The binder covers a patch of short strands and flanking loops on mitochondrial inner membrane protease subunit 2 from Rhabditida. The strands offer exposed backbone and nonpolar side chains, while the loops carry both acidic and basic residues. The binder is a 126-residue nanobody, numbered sequentially along its chain rather than by an antibody scheme.

Target sequence, possibly a single domain: MLRFAVRLTSGICVAVTAFDMIGHPAVVTGASMTPTLEGSDARWWHRDMVWLTPRRSRLPNVGDIITFVSPREPEKIHIKRVKALEGDIVKPRHRDELMLVPKGCCWMESDNPENAYDSNVYGPVSIGLMKSRATHIIWPPSRWKHL

Starting nanobody: QVQLQESGGGLVQAGGSLRLSCAASGSIYPFILMGWYRQAPGKEREFVAGISIDGGTDYADSVKGRFTISRDNAKNTVYLQMNSLKPEDTAVYYCAVNDNEIVPPGPWGEGNFNYWGQGTQVTVSS

The two are predicted to dock like this:
């Protein structure tokens, strides 16, 4: 009985680990997440490559890096950091007014202050627009890290 | 809403030159990637040339040394100087730009571009 329980537990752990690895590689393009993600080089193999997973992309935590459909431009995909969740109070960068993040939304920001086309411009982002969560930089090897 | 307008196509004799232009409107930031594709009758659309915001370029092998891509970030415009034209260059030429912050791995595939022009015809007579 104990050996069966250990084998079953081990099999569940392997399955969960495999499911968590379901995702795909993608290349960062642009400078909005610099220095966290580097994406400005013309040579795609010199830009950061991240692993994107759909798991928990619509249940984000503060600090997560998420790809999402632009609220203003449905053909555009952003990658930004979650800075605030529903119910949090934020102060938009160019306004004196505080703002409550609405239910079902997150406040998304660029890591690069010089390239800040983010929630400071288009407001809170619905979780319904979120596509994937970046888990790792997987290339180049010198920049490999857990995000 | 991004709109692309190509110009500069036409009919030219083999050995001649054309300069294509593509003006982009509707974006407040310069595009990260801009490029040119072409589609000859009965063929799939193929990559011709691409340029990044920092000025780096790449070309299809069939056009290297003959075509030059450039961009003017102030005008949000990409150009393709086509020299030593051959009848094989006859195609509809499409401008493409990217403002997606994440793209598939690999060289200049169509998945790297989220906005496309209507196309301009280039015909090279022998």
């Amino acid at each position: 009985m104990l050996r069966f329980a250990v084998r079953l537990t081990s099999g569940i752990c392997v399955a969960v680990t495999a499911f968590d690895m379901i995702g795909h590689p993608a290349v960062v393009t642009g400078a909005s997440m610099t220095p966290t993600l580097e994406g400005s080089d013309a040579r795609w193999w010199h830009r950061d490559m991240v692993w994107l997973t759909p798991r928990r992309s619509r249940l984000p935590n503060v600090g997560d890096i998420i790809t999402f459909v632009s609220p203003r431009e449905p053909e555009k995909i952003h990658i930004k950091r979650v800075k605030a969740l529903e119910g949090d109070i934020v102060k938009p960068r160019h306004r004196d007014e505080l703002m409550l993040v609405p239910k079902g939304c997150c406040w998304m920001e660029s890591d690069n202050p010089e390239n800040a086309y983010d929630s400071n411009v288009y407001g809170p982002v619905s979780i319904g627009l979120m596509k994937s969560r970046a888990t790792h930089i997987i290339w180049p090897p010198s920049r490999w890290k857990h995000l | 809403q991004v709109q692309l307008q190509e110009s500069g196509g036409g009919l030219v004799q083999a050995g001649g030159s054309l300069r294509l232009s593509c003006a982009a409107s509707g974006s407040i930031y310069p595009f990260i990637l801009m490029g040119w594709y072409r589609q000859a009758p009965g063929k799939e659309r193929e990559f011709v040339a691409g340029i990044s915001i920092d000025g780096g370029t790449d070309y299809a092998d069939s056009v290297k040394g003959r075509f030059t891509i450039s961009r003017d970030n102030a005008k949000n415009t990409v150009y393709l100087q086509m020299n030593s034209l051959k009848p094989e260059d006859t195609a509809v030429y499409y401008c493409a730009v990217n403002d997606n912050e994440i793209v598939p791995p690999g060289p200049w595939g169509e998945g790297n571009f989220n906005y496309w022009g209507q196309g301009t015809q280039v015909t090279v007579s022998s």

All structures and binding effects here are computed, not measured, and may be mistaken. Each step makes one or more replacements in the parent, meaning the best design so far, and is compared with it.

The first step examines D99K, in CDR3, and the predicted result is parity with the parent. The binder's Asp99 forms a salt bridge with target Lys76 but sits near the like-charged Glu73. Lysine reverses this, pairing with Glu73 while lying close to Lys76. Either charge apparently buys one attraction at the cost of one repulsion, and the parent stays.

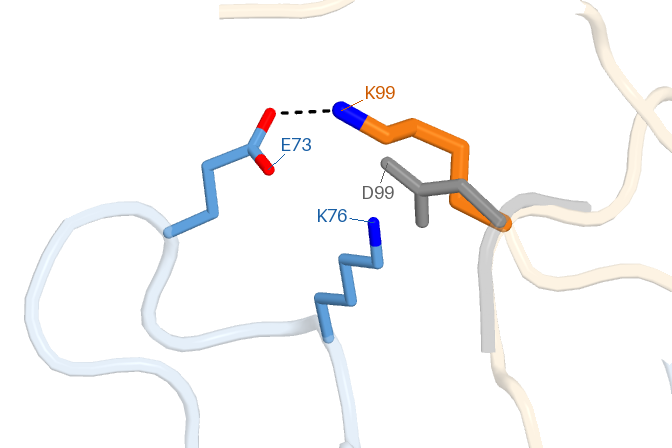
D99K beside target Glu73 and Lys76, with the old side chain in gray, the new one in orange and target residues in blue. Only one of the repeated predictions is pictured each time, with dashes for its possible hydrogen bonds; some don't hold up in repeat predictions, and the text doesn't count them.

The binder with D54L+D99E+P107M is a weaker predicted hit than the parent and is dropped. In CDR2, Leu54 rests against target Ser40, which aspartate only grazes. In CDR3, Glu99 keeps the same mixed charge environment, and Met107 meets target Trp44 as proline does. The binder even adds hydrogen bonds from Ser52 to the target's Ser40 backbone and from Glu101 to target His78, so the contacts do not explain the loss.

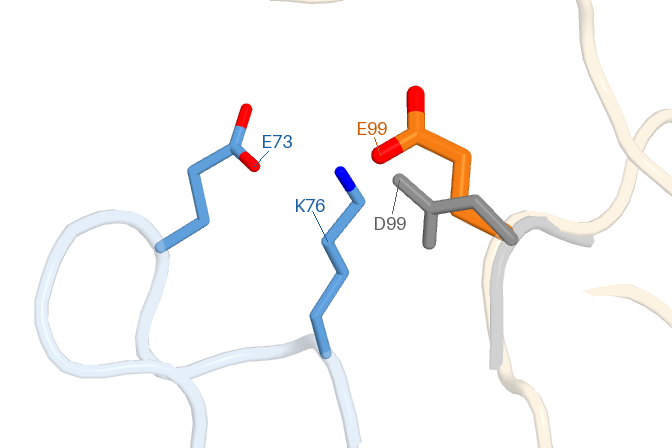
D99E with target Glu73 and Lys76.

Introduced into the parent, G111D produces no net change in predicted binding. Neither glycine nor aspartate at this CDR3 position makes lasting contact with the target, which probably accounts for the tolerance. The hydrogen bond from binder Glu101 to target His78 appears again, without evident benefit, and the replacement is not kept.

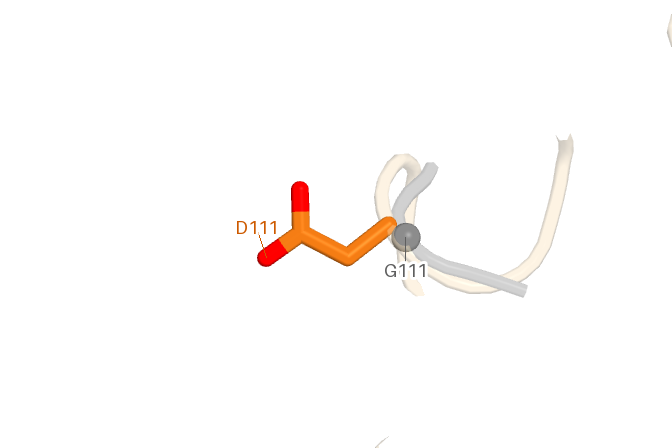
G111D, with no target residue near enough to be drawn.

In models of the complex, the N100D variant binds less favorably than the parent and is set aside. Both side chains at this CDR3 position lie against target Ile77, and both residues hydrogen-bond to its backbone. Elsewhere, binder Ser52 gains its bond to the Ser40 backbone, while binder Asn114 loses one to the backbone of target Glu75. A negative charge may be costly so close to Ile77 and the acidic Glu75.

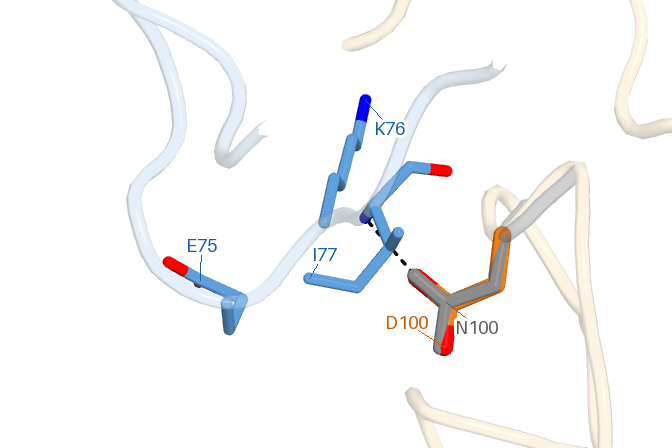
N100D with target Glu75, Lys76 and Ile77.

It would seem that N114R leaves predicted affinity where it was. Asn114, in CDR3, hydrogen-bonds to the target's Glu75 backbone. Arginine reaches the backbone of Pro74 as well and lies along Glu75 and Lys76. The cost of ordering a long, flexible side chain may offset these additions, and the parent is retained.

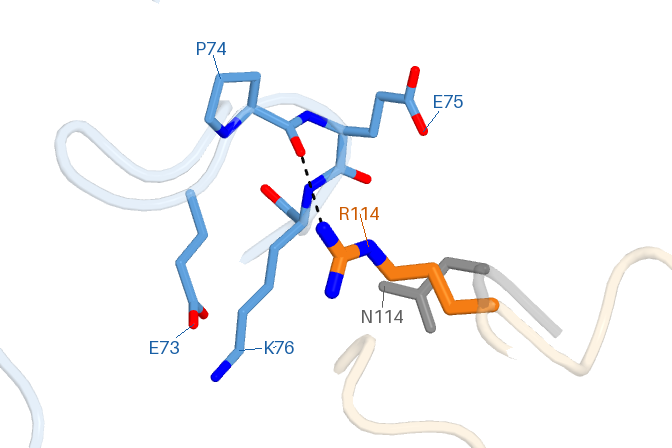
N114R with target Glu73, Pro74, Glu75 and Lys76.

Computed for D54Q+E101Q+P104I: much weaker binding, with no reliable placement on the target. In the parent, Asp54 and the CDR3 residue Pro104 only brush the surface. Glu101, by contrast, pairs its backbone with target Thr29 and Ile77, hydrogen-bonds to Ser32 and the Ile79 backbone, leans on His78 and forms a salt bridge with Lys80. Losing that charge is a plausible cause, though the three replacements are not separated. All are discarded.

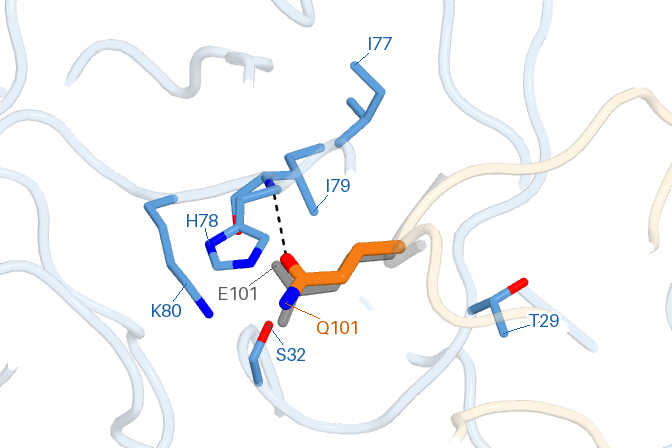
E101Q with target Thr29, Ser32, Ile77, His78, Ile79 and Lys80.

For Y29W+N100V+P107V, the predicted result is a large loss relative to the parent, which stays. The variant has no dependable bound structure. The parent's Tyr29, in CDR1, meets target Tyr117, Asn100 bonds to the Ile77 backbone, and Pro107 rests on Trp44. Tryptophan adds bulk and valine has no side-chain hydrogen-bonding group, but no single replacement can be blamed.

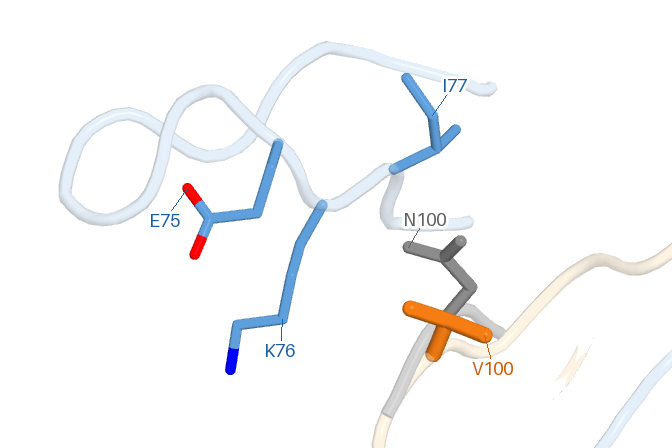
N100V with target Glu75, Lys76 and Ile77.

The binder with Y115F is a comparable predicted hit to the parent and is not adopted. Tyr115, at the end of CDR3, lies against target Glu75, whereas phenylalanine hardly reaches it. The hydroxyl seems to contribute little.

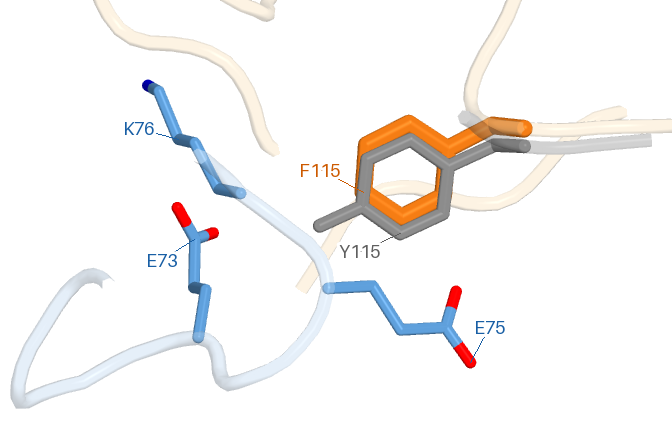
Y115F with target Glu73, Glu75 and Lys76.

Introduced into the parent, I102F produces a large loss in predicted binding and is discarded. The CDR3 residue Ile102 nestles among target Ala26, Val27, Val28 and Ile77, and with phenylalanine the complex cannot be modelled with confidence. This single replacement preserves hydrophobicity, so the likely problem is shape: a broad, rigid ring in a space suited to a branched aliphatic chain.

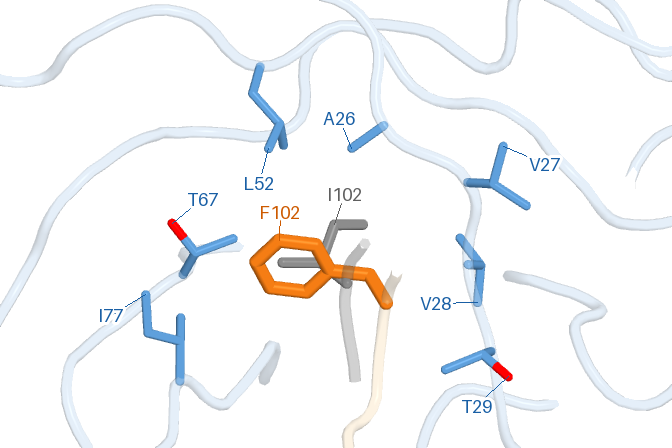
I102F with target Ala26, Val27, Val28, Thr29, Leu52, Thr67 and Ile77.

In the modelled complex, the G56S variant binds far more favorably and becomes the parent. Gly56, in CDR2, scarcely meets target Ala42, while serine hydrogen-bonds to its backbone. Nearby, binder Ser52 bonds to the Ser40 backbone and Asp54 settles against Ser40, suggesting that the small polar side chain helps seat the whole loop. The backbone of binder Asn100 also gains a bond to target Thr29. The improvement comes despite losing the contact of binder Leu33 with Thr29 and the salt bridge from Asp99 to Lys76.

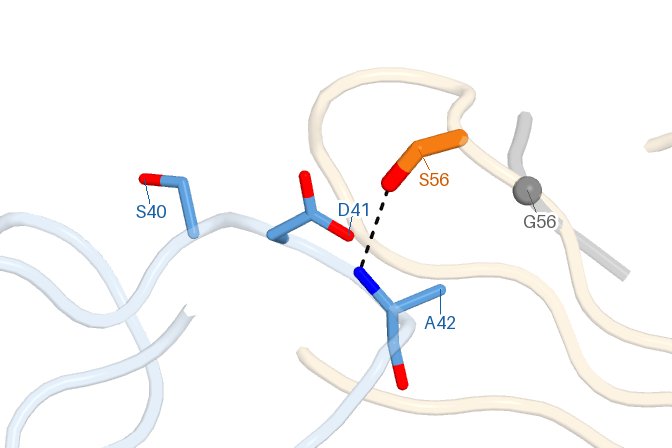
G56S with target Ser40, Asp41 and Ala42.

I32L appears to leave predicted affinity higher, and it is carried forward. Both isomers at this CDR1 position cover target Thr29 and Gly30. Binder Leu33 regains Thr29, and Ile102 trades target Ala26 for Thr67, while Asn100 and Glu101 each lose a backbone bond to Thr29 in this model. Moving the side-chain branch may ease the fit, but the contacts give no clear explanation.

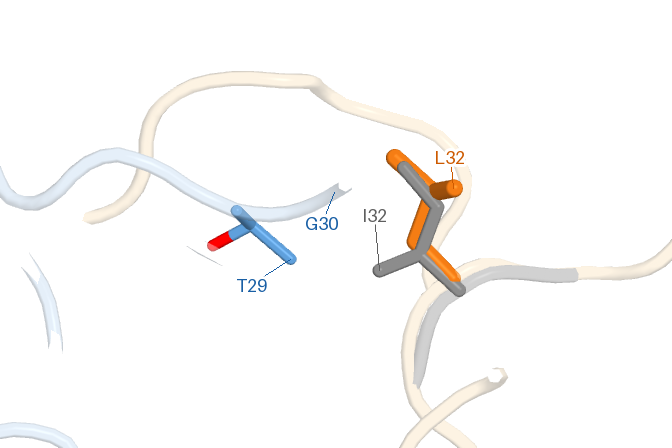
I32L with target Thr29 and Gly30.

Computed for Y29F+D99Y+P107G: tighter binding, making this variant the parent. Where binder Tyr29 meets only target Tyr117, Phe29 also reaches Arg72, Glu73, Lys76, His78 and Tyr122. Tyr99 replaces the charge clash with Glu73 by a hydrogen bond, lies along Glu75 and Lys76, and bonds to Lys76 through its backbone. Gly107 largely gives up Trp44, and binder Pro105 leaves target Met49.

CDR1 also engages further, with Ser27 and the Ile28 backbone bonding to target Glu73 and Ile28 resting against Arg72. Aromatic rings can cover the nonpolar stems of charged side chains, which may suit this loop, but the credit belongs to the three replacements together.

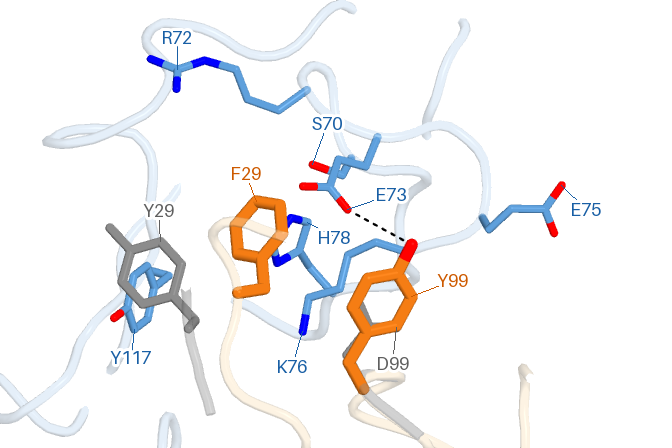
Y29F+D99Y with target Ser70, Arg72, Glu73, Glu75, Lys76, His78 and Tyr117.

With S56T+E101M+G107R, the predicted result is a large loss and no trustworthy binding mode, so the parent stands. Threonine adds a methyl group where Ser56 fits against target Asp41 and Ala42, and arginine adds bulk and charge near Trp44. Methionine cannot reproduce the polar side-chain bonds of Glu101, including the salt bridge to Lys80. This fits the outcome of the variant carrying E101Q, though neither isolates the position.

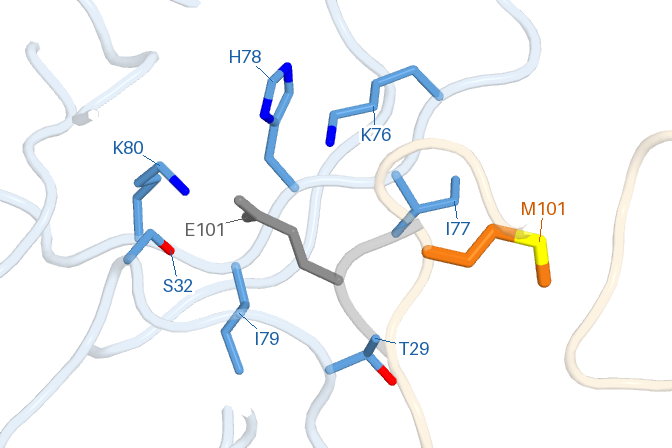
E101M, laid onto the parent's pose, with target Thr29, Ser32, Lys76, Ile77, His78, Ile79 and Lys80.

The binder with P30W+S52R+N114D is a far weaker predicted hit, lacks a convincing pose and is dropped. In the parent, Pro30 in CDR1 sits against target Tyr117, Ser52 in CDR2 bonds to the Ser40 backbone and touches Ala42, and Asn114 just skims Glu75. The large side chains could crowd their sites, and aspartate could repel Glu75, but their shares are unknown.

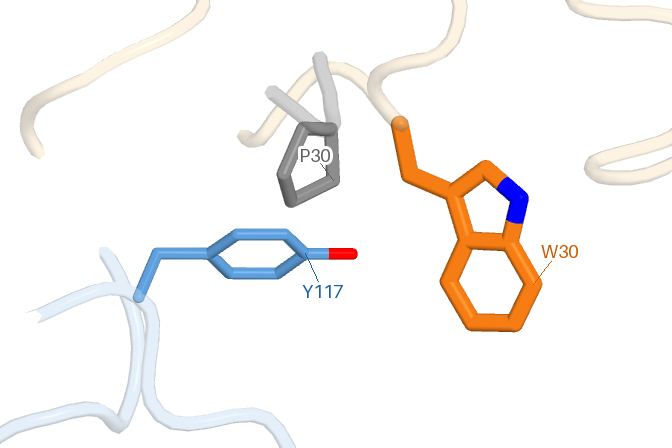
P30W, laid onto the parent's pose, with target Tyr117.

Introduced into the parent, S27I produces a loss in predicted binding and is not kept. Ser27, in CDR1, hydrogen-bonds to target Glu73, while isoleucine makes no stable contact. Binder Ile28 also loses its hold on Arg72 and Glu73, and Phe29 leaves Arg72. The hydroxyl probably helps secure this stretch of CDR1.

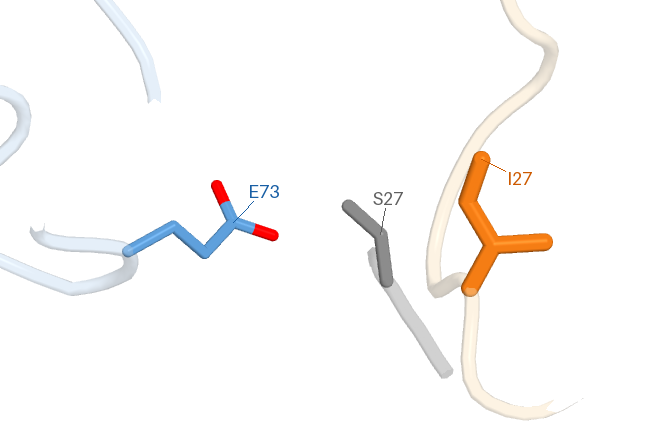
S27I with target Glu73.

The best design overall carries Y29F+I32L+G56S+D99Y+P107G. It is predicted to bind far better than the starting nanobody, with a confidently modelled interface.

Its sequence: QVQLQESGGGLVQAGGSLRLSCAASGSIFPFLLMGWYRQAPGKEREFVAGISIDGSTDYADSVKGRFTISRDNAKNTVYLQMNSLKPEDTAVYYCAVNYNEIVPPGGWGEGNFNYWGQGTQVTVSS

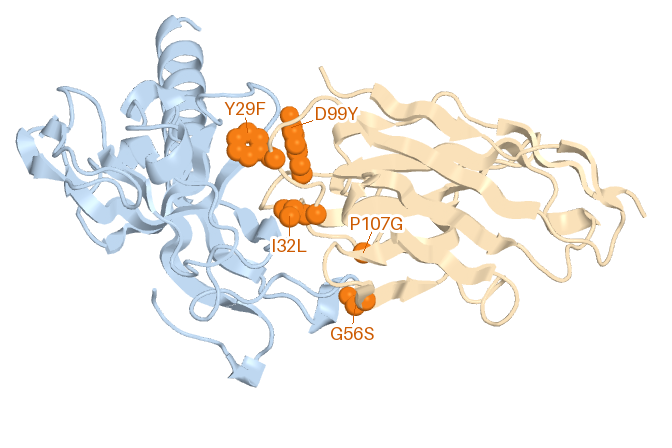
The whole final complex, with the target in pale blue, the binder in pale orange and side chains that differ from the start as orange spheres.

For this target, the predictions favor a CDR3 that runs along the exposed strands, with binder Glu101 and Val103 making backbone bonds. They favor neutral Asn100 beside target Ile77, aliphatic Ile102 in the nonpolar hollow and, on less direct evidence, acidic Glu101 facing Lys80. In CDR2, small serines at 52 and 56 suit the backbone of target Ser40 and Ala42. In CDR1, Leu32 is preferred over isoleucine against target Thr29 and Gly30, and Ser27 supplies a hydroxyl for Glu73. Phe29 and Tyr99, tested together with Gly107, suit the charged loop from target Arg72 to Lys76.

The predictions argue against phenylalanine at binder position 102, aspartate at 100 and isoleucine at 27, and they counsel caution about neutralizing Glu101 or adding bulk at 30 and 52. The single replacements tried at 111, 114 and 115, like charge reversal at 99, offer no predicted gain.